# Designing an antibody Fv against a TfoX C-terminal domain-containing protein

The target was a TfoX C-terminal domain-containing protein from Pseudomonadota: MHMLASAGIESEAQLRELGAVAAYAAVQRAGFKPSLNLLWAIEGALSNRHWQDVAHDDRLDLLLALDHFLGHTN

The starting Fv, numbered sequentially along each chain, was: VH: EVQLVQSGAEVKKPGSSVKVSCKASGGSINRHSTSWVRQAPGQGLEWMGVINPRFGLLNYAQKFQGRVTITADESTSTAYMELSSLRSEDTAVYYCARRLNNETNRRYWGQGTLVTVSS VL: NFMLTQPHSVSESPGKTVTISCTRSSGSIGDSDVQWYQQRPGSAPTTVIYEYNKRPSGVPDRFSGSIDSSSNSASLTISGLKTEDEADYYCQSTGISHTQGVFGGGTKLTVL

In silico complex, binder last:
């Protein structure tokens, strides 16, 4: 939550509008070096799942989506 | 229980396009990625691209960039792959493959769609 | 980008053990997940190993997978070989880089 707030993400509504990939990328752009556990935790919060389930079921798709997002936002 | 059912075989002329469908039964097409893979006669598997609309994932193999378009329709649980500017070397069986559930990254494969490109 | 290299063919007798290698040309084999697929003639591929060494439900425990960072490779091992194991086998790397979806060239397994 501290990293999200520092990146300008201060509400659940903002987080849902951005989605996990864009929110994680915003934290990176704010100068933090977040672990992938943050990515799993954001998606888990948005989809009402434990972060461990996200890391198991969505890891590859989220990582590919993040890589794609970062390649298109520069 | 979940099946991926692909559209039927097609015969195409060089320079035309083909659009292959992949309908998922028993699950949402956009929850997990749908990949497209082809196999020319007597050859190996060749990855073409992947889509997951929920996470904004759309990625194509460089070889097909500019000729391939992959889409998905949640309302019909169907993914599509369209390949344009067809050549004889595009003759292949085209497969869709998809992960199914939360417990495994096992991919389920469609039955394949033969596309023959001949003049 | 990188390639995955497999032997073109391997053969072994029923009841024996075979190992099929999948060697990554650049970058680390551990940087991405590795899947193994079995394809019998005339059929679509099926998954026998995912995430290096995990078996899907319904795949016999005589199928196993491993990686070796020193040789930069993944391996599929089939013990207690049966004639129905005769098939083509493909490795695939599904990574977080723009090289996702790379397949090995395939290995034809003959059970003599």

All structures and binding outcomes described here were computed predictions, and none was measured in an experiment.

## The VH loops around target Asp61

The first design had isoleucine in place of VH Phe55, tyrosine in place of VH Glu103 and methionine in place of VL Gln100. Phe55 had rested against target Glu43, Asp58, Asp61 and Leu62, Glu103 had grazed target His56 and Asp57, and Gln100 had made no lasting contact. Compared with the parent sequence, this binder showed a loss of predicted affinity and was dropped. It could not be placed reliably on the target. Loss of the well-packed ring was a plausible cause, although the other replacements may have contributed.

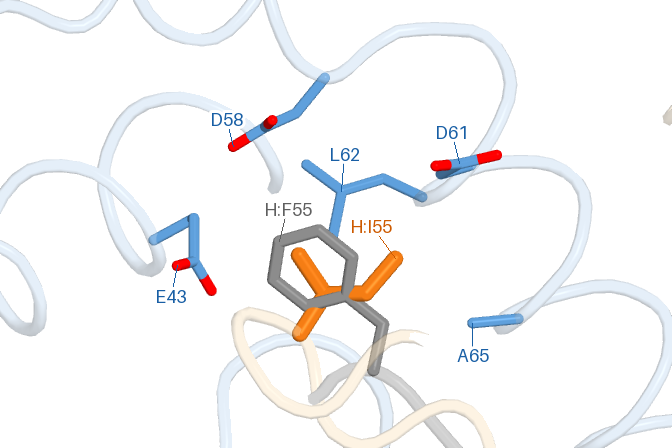
Isoleucine (orange) in place of VH Phe55 (gray), with target Glu43, Asp58, Asp61, Leu62 and Ala65 in blue. Dashes in these pictures mark polar contacts in a single prediction; the description keeps to bonds found in a majority of the models.

Next came alanine in place of VH Ser33, isoleucine in place of VH Leu58 and glutamate in place of VH Thr104. Ser33 had hydrogen-bonded to target Asp61 through both backbone and side chain, the Leu58 backbone had bonded to target His68, and Thr104 had brushed target His56. The modelled association seemed to deteriorate, so the parent sequence was kept. No dependable binding geometry emerged. Removing a hydroxyl partner of Asp61, or adding negative charge near an acidic surface, may have been responsible.

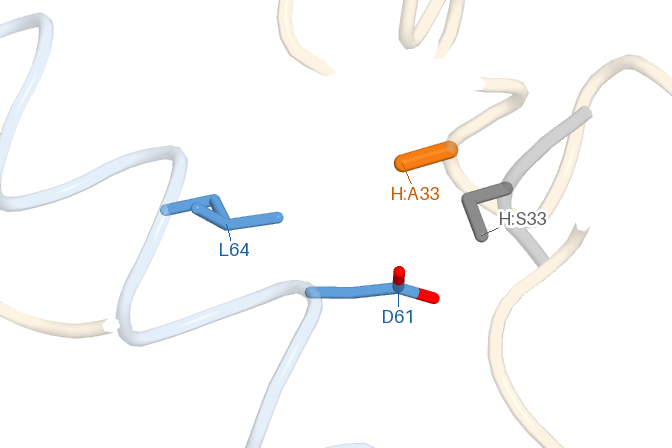
Alanine in place of VH Ser33, with target Asp61 and Leu64.

## The surface around target Leu64

The following design carried asparagine in place of VL Tyr52, which had no regular target partner, and leucine in place of VL His98, which had just reached target Asp67. It was expected to bind about as tightly as the parent sequence and was not adopted. Asn52 remained out of contact, while Leu98 settled against target Leu64. That hydrophobic pairing apparently brought no net benefit in this combination.

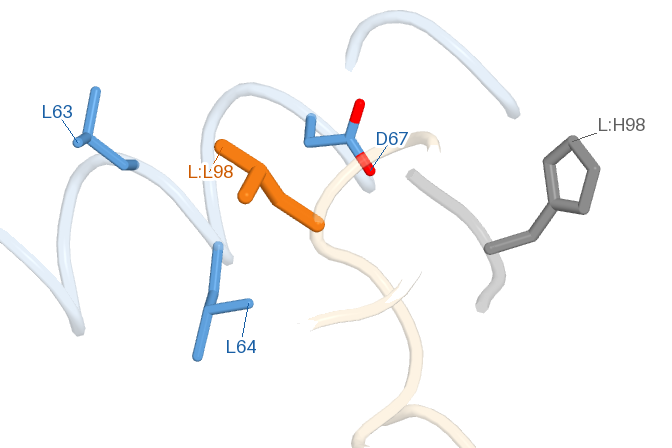
Leucine in place of VL His98 near target Leu63, Leu64 and Asp67, with the parent overlaid on the new pose.

Isoleucine in place of VH Leu57 was paired with aspartate in place of VL Gly95. Leu57 had lain against target Leu64 and Ala65, and Gly95 had skimmed target Leu60 and Leu64. In predicted binding the variant was essentially unchanged, and the parent sequence stood. Ile57 kept the old contacts and added target Asp61, Asp95 made none, and neighbouring VL Ile96 gained packing with target Leu60, Leu64 and Asp67. Additional contacts thus did not guarantee a better prediction.

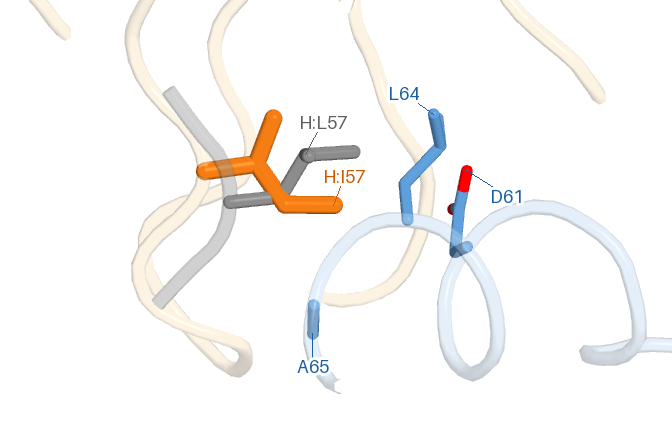
Isoleucine in place of VH Leu57, with target Asp61, Leu64 and Ala65.

## The VH loops along target Asp57 and Asp61

Glutamine in place of VH Asn105 lengthened a side chain that had lightly touched target His56 and Asp57. Relative to the parent sequence, the binder showed no appreciable change in computed affinity and was set aside. Glutamine made the same glancing contacts, as might be expected when one amide replaces another at the edge of an interface.

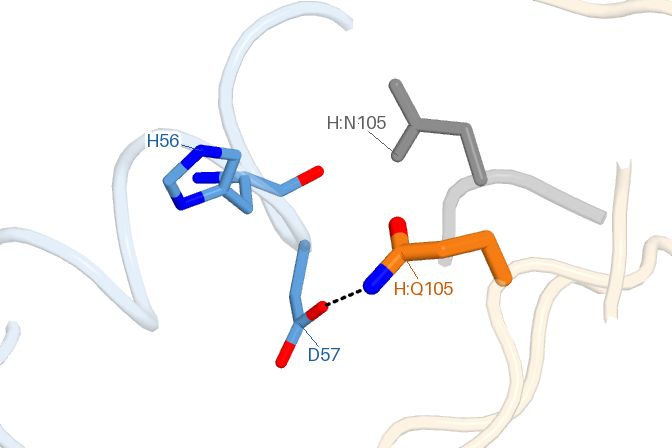
Glutamine in place of VH Asn105 near target His56 and Asp57, with the parent overlaid on the new pose.

Another design put glycine in place of both VH Arg31 and VH Asn102. Arg31 had sat near the like charge of target Arg49, and Asn102 had leaned on target Asp57. The predicted association seemed to hold, and the parent sequence was retained. Neither glycine engaged the target. Perhaps both side chains mattered little at this stage, or relief of repulsion offset the lost packing.

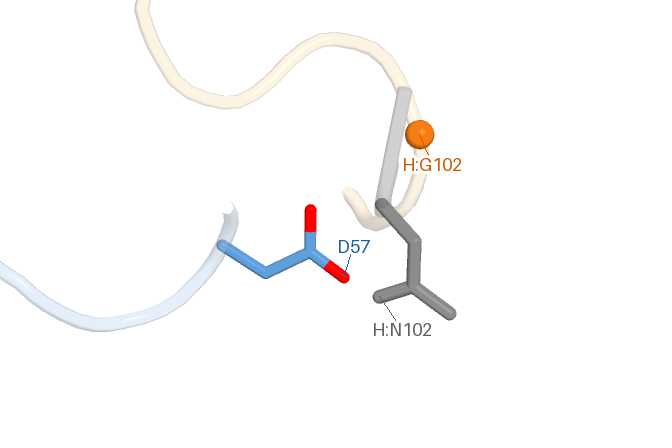
Glycine in place of VH Asn102, with target Asp57.

Histidine in place of VH Phe55 came with lysine in place of VH Asn102. The phenyl ring had covered target Glu43, Asp58, Asp61 and Leu62, while the asparagine had met target Asp57. This binder was expected to bind less tightly and was discarded. Its position on the target was uncertain. Since Asn102 had proved dispensable in the glycine design, suspicion fell on the smaller, more polar ring at position 55, though lysine could also have interfered.

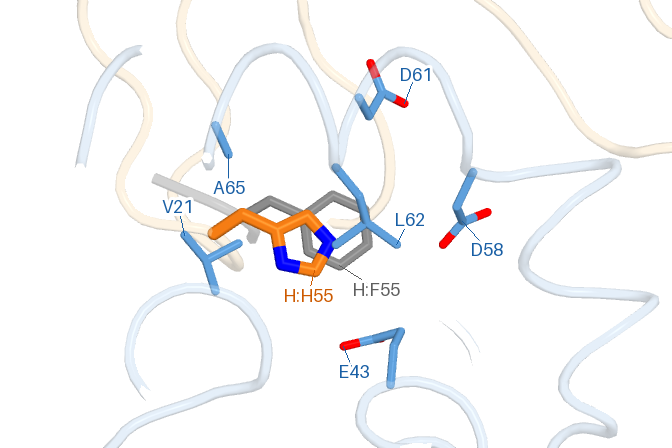
Histidine in place of VH Phe55, with target residues including Glu43, Asp58, Asp61 and Leu62.

The next replacements were arginine in place of VH Asn52 and histidine in place of VH Arg99. Asn52 had hydrogen-bonded to target Asp61, and Arg99 had formed a salt bridge with that aspartate and a hydrogen bond to the backbone of target Asp57. In modelled binding the variant was impaired, and it went no further. No well-defined complex was obtained. Histidine probably lacked the reach and charge for the salt bridge, and the new arginine may have crowded the site.

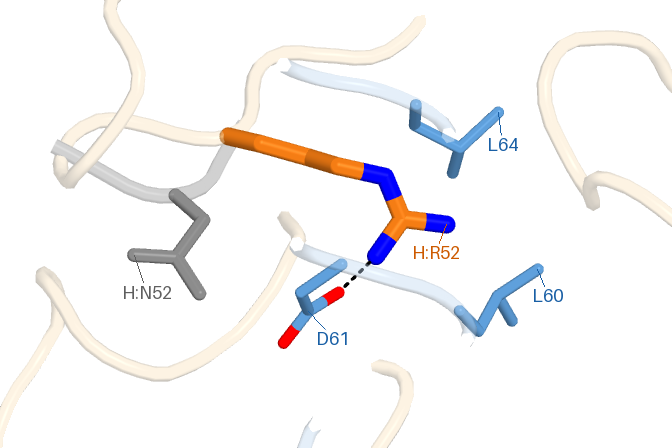
Arginine in place of VH Asn52, with target Leu60, Asp61 and Leu64.

## The supporting residues and the target's leucine patch

Isoleucine in place of VH Thr34 and serine in place of VL Thr99 altered residues with no persistent target contact. Compared with the parent sequence, the binder showed a gain in predicted affinity, and both replacements were carried forward. Neither new residue engaged the target, so direct contacts did not explain the gain. An effect on loop conformation was possible.

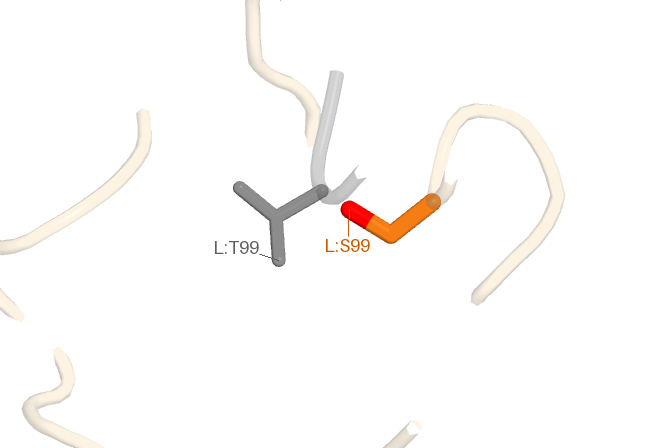
Serine in place of VL Thr99, with no target residue near enough to show.

The following design had leucine in place of both VH Thr104 and VH Arg106, and serine in place of VL Ile96. Thr104 now grazed target Leu60, Arg106 had no stable partner, and Ile96 rested on target Leu63. The computed association seemed to improve, and this design became the parent sequence.

Leu104 packed against target Leu60 and Leu64, while Leu106 and Ser96 stayed clear. VH Arg31 gained packing with target Arg49 and Asp58, VH Asn102 traded its contacts with target Asp57 for a hydrogen bond to the His56 backbone, and VH Leu57 left target Leu64. Better coverage of the target's leucines was a likely benefit, but no replacement was tested alone.

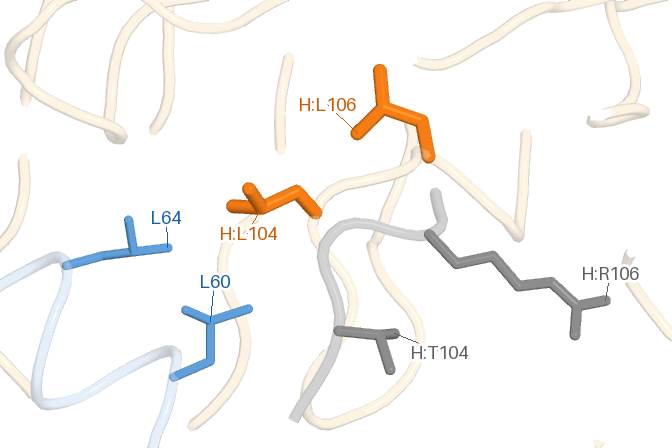
Leucines in place of VH Thr104 and Arg106, with target Leu60 and Leu64 and the parent overlaid on the new pose.

Leucine in place of VL His98 was then tried by itself, the histidine by now lying against target Leu64. The binder was expected to bind more tightly, and the replacement was kept. Leu98 packed against target Leu64 and Asp67 and hydrogen-bonded to Asp67 through its backbone, although VH Asn52 lost its bond to target Asp61. The same replacement had earlier been part of a neutral design. Intervening changes may have positioned the loop to use it, or the earlier companion at VL position 52 may have masked a benefit.

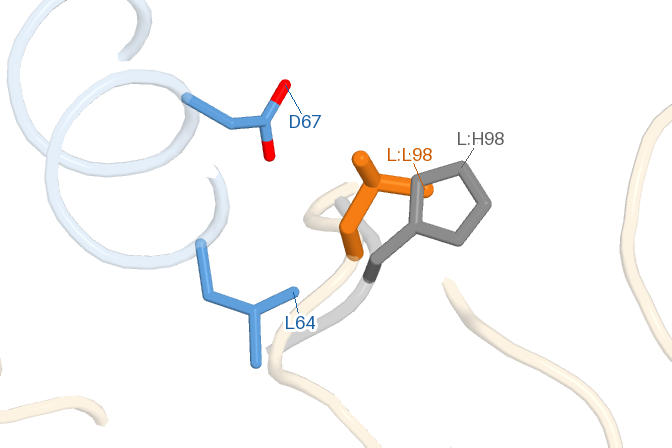
Leucine in place of VL His98, with target Leu64 and Asp67.

Arginine in place of VH Pro53 was combined with proline in place of VL Asp33. Neither old residue consistently touched the target, Asp33 having already lost its initial salt bridge to target Arg59. In predicted binding the variant was improved, and it became the parent sequence. The new residues also lacked steady contacts, leaving the cause unclear. Both replacements made the binder more positive, which may have suited the acidic site, and both could have altered loop flexibility.

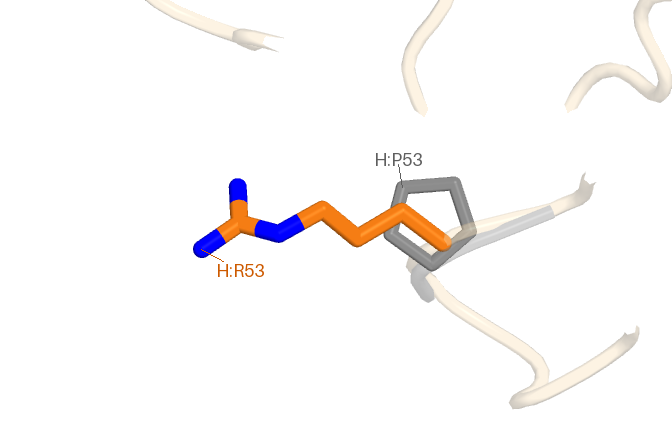
Arginine in place of VH Pro53, with no target residue near enough to show.

Glycine in place of VH Arg99 accompanied phenylalanine in place of VL Leu98. Arg99 now lay against target Leu64, and Leu98 held target Leu64 and Asp67. Against the parent sequence, this binder showed a large loss of predicted affinity and was rejected. No reliable bound arrangement was found. Glycine may have left a gap and loosened CDR-H3, while phenylalanine may have been too bulky, but their effects could not be separated.

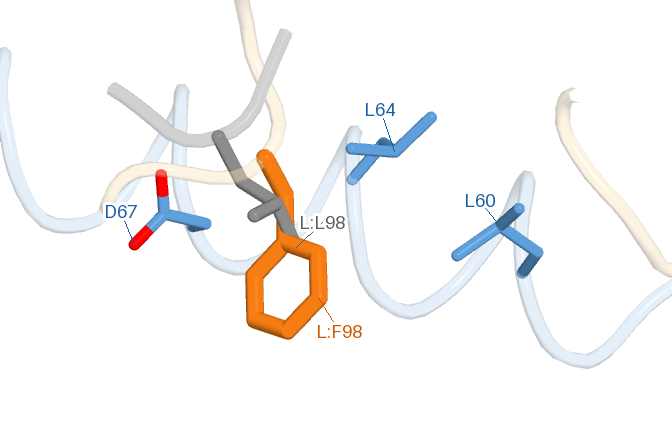
Phenylalanine in place of VL Leu98, with target Leu60, Leu64 and Asp67.

## The target's charged and polar flank

Tyrosine in place of VH Phe55 added a hydroxyl to the ring lying on target Glu43, Asp58, Asp61 and Leu62. The modelled association seemed to hold, and phenylalanine was retained. Tyrosine preserved the packing and hydrogen-bonded to target Glu43, Arg49 and Asp58, while VH Ser33 lost its side-chain bond to target Asp61. That loss, with the cost of stripping water from polar groups, may have cancelled the new bonds.

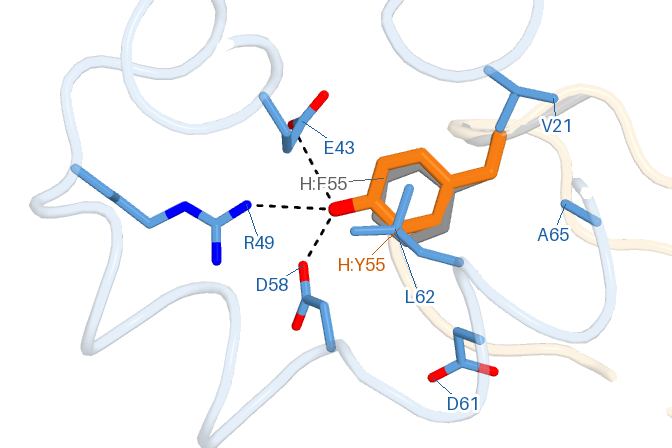
Tyrosine in place of VH Phe55, with target residues including Glu43, Arg49, Asp58, Asp61 and Leu62.

The next design had arginine in place of VH Glu103, lysine in place of VH Leu106 and threonine in place of VL Ser99. Glu103 had brushed target Leu60, Leu106 had lacked a partner, and Ser99 had come to graze target Leu64 and His68. The binder was expected to bind far less tightly and was dropped.

Arg103 hydrogen-bonded to target His56, Thr99 met target His68, VH Asn102 returned to target Asp57, and Lys106 stayed free. However, VH Arg99 left target Leu64 and VH Leu104 left target Leu60. The new contacts were probably poor compensation for that packing.

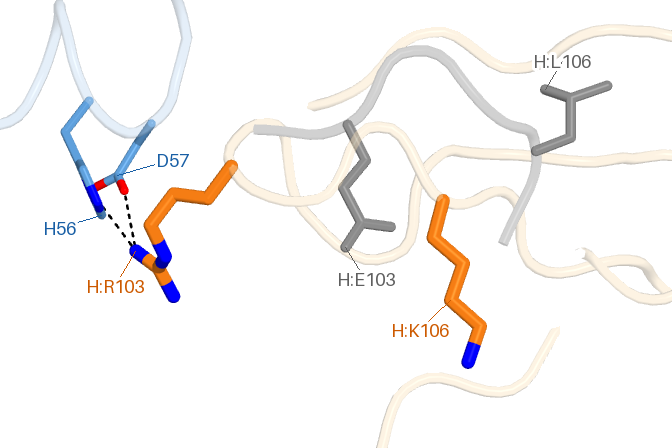
Arginine in place of VH Glu103 and lysine in place of VH Leu106, with target His56 and Asp57 and the parent overlaid on the new pose.

Asparagine in place of VH Arg31 was tried with aspartate in place of VH Ser33. Arg31 had packed against target Arg49 and Asp58, forming a salt bridge with the latter, and Ser33 had hydrogen-bonded to target Asp61. In computed binding the variant was impaired, so the parent sequence stood. Asn31 lost contact, and Asp33 faced the like charge of Asp61. VH Arg54 gained a salt bridge to target Asp58, close to Arg49, and VH Leu104 regained target Leu64, but these apparently did not offset the repulsion and lost bonds.

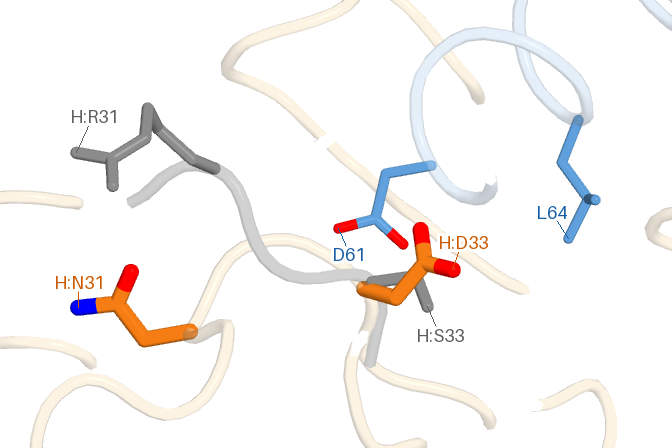
Asparagine in place of VH Arg31 and aspartate in place of VH Ser33, with target Asp61 and Leu64 and the parent overlaid on the new pose.

Methionine in place of VH Arg54 changed a residue that had formed a salt bridge with target Glu43. Compared with the parent sequence, the binder showed a loss of predicted affinity and was not kept. Methionine only skimmed Glu43, and VH Arg31 lost its packing against target Arg49. Because this replacement was made alone, it suggested that the position needed charge as well as length.

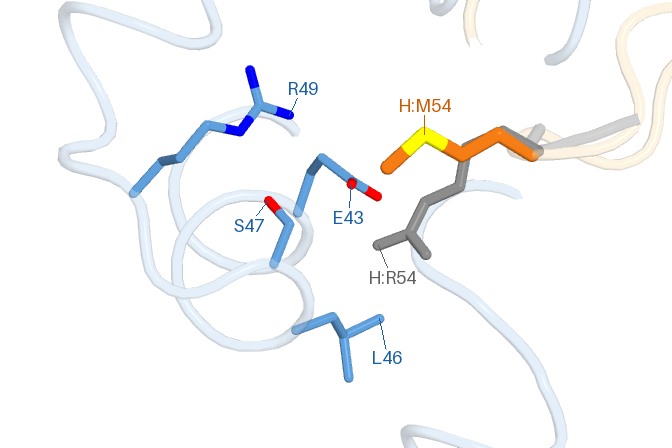
Methionine in place of VH Arg54, with target Glu43, Leu46, Ser47 and Arg49.

## The interface as a whole

The best design carried VH Ile34, Arg53, Leu104 and Leu106 with VL Pro33, Ser96, Leu98 and Ser99. Its interface was modelled with confidence, and it was predicted to bind far better than the starting Fv.

Its sequence was: VH: EVQLVQSGAEVKKPGSSVKVSCKASGGSINRHSISWVRQAPGQGLEWMGVINRRFGLLNYAQKFQGRVTITADESTSTAYMELSSLRSEDTAVYYCARRLNNELNLRYWGQGTLVTVSS VL: NFMLTQPHSVSESPGKTVTISCTRSSGSIGDSPVQWYQQRPGSAPTTVIYEYNKRPSGVPDRFSGSIDSSSNSASLTISGLKTEDEADYYCQSTGSSLSQGVFGGGTKLTVL

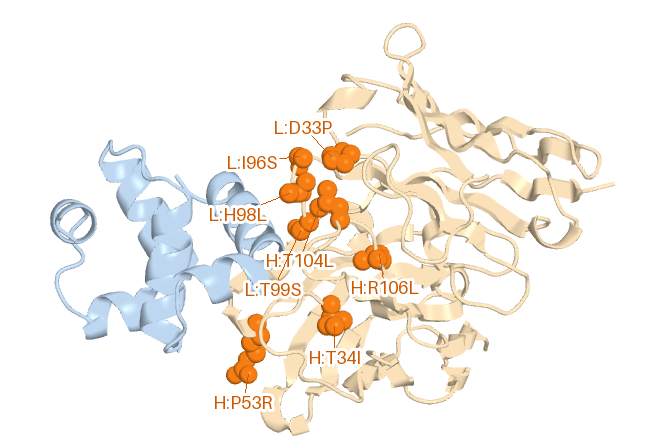
The final complex, with the target pale blue, the binder pale orange and side chains that differ from the start as orange spheres.

On the target's acidic surface, the predictions favored a large aromatic ring at VH 55, either phenylalanine or tyrosine, and a small hydrogen-bond donor, VH Ser33, opposite target Asp61. They also favored VH Arg54 opposite target Glu43, with weaker evidence for VH Arg31 opposite target Asp58.

Over target Leu60 and Leu64, they favored leucines at VH 104 and VL 98, together with the long side chain of VH Arg99. Farther along that helix, VL Ser97 and the VL Leu98 backbone bonded to target Asp67, while VH Leu57, Asn59 and the Leu58 backbone held target His68.

The predictions argued against negative charge beside target Asp61, smaller side chains at VH 55 or VH 99, removal of the charge at VH 54, and trading leucine packing for peripheral polar contacts. Most of these cautions came from combined replacements, so they were less certain than the result for VH Arg54.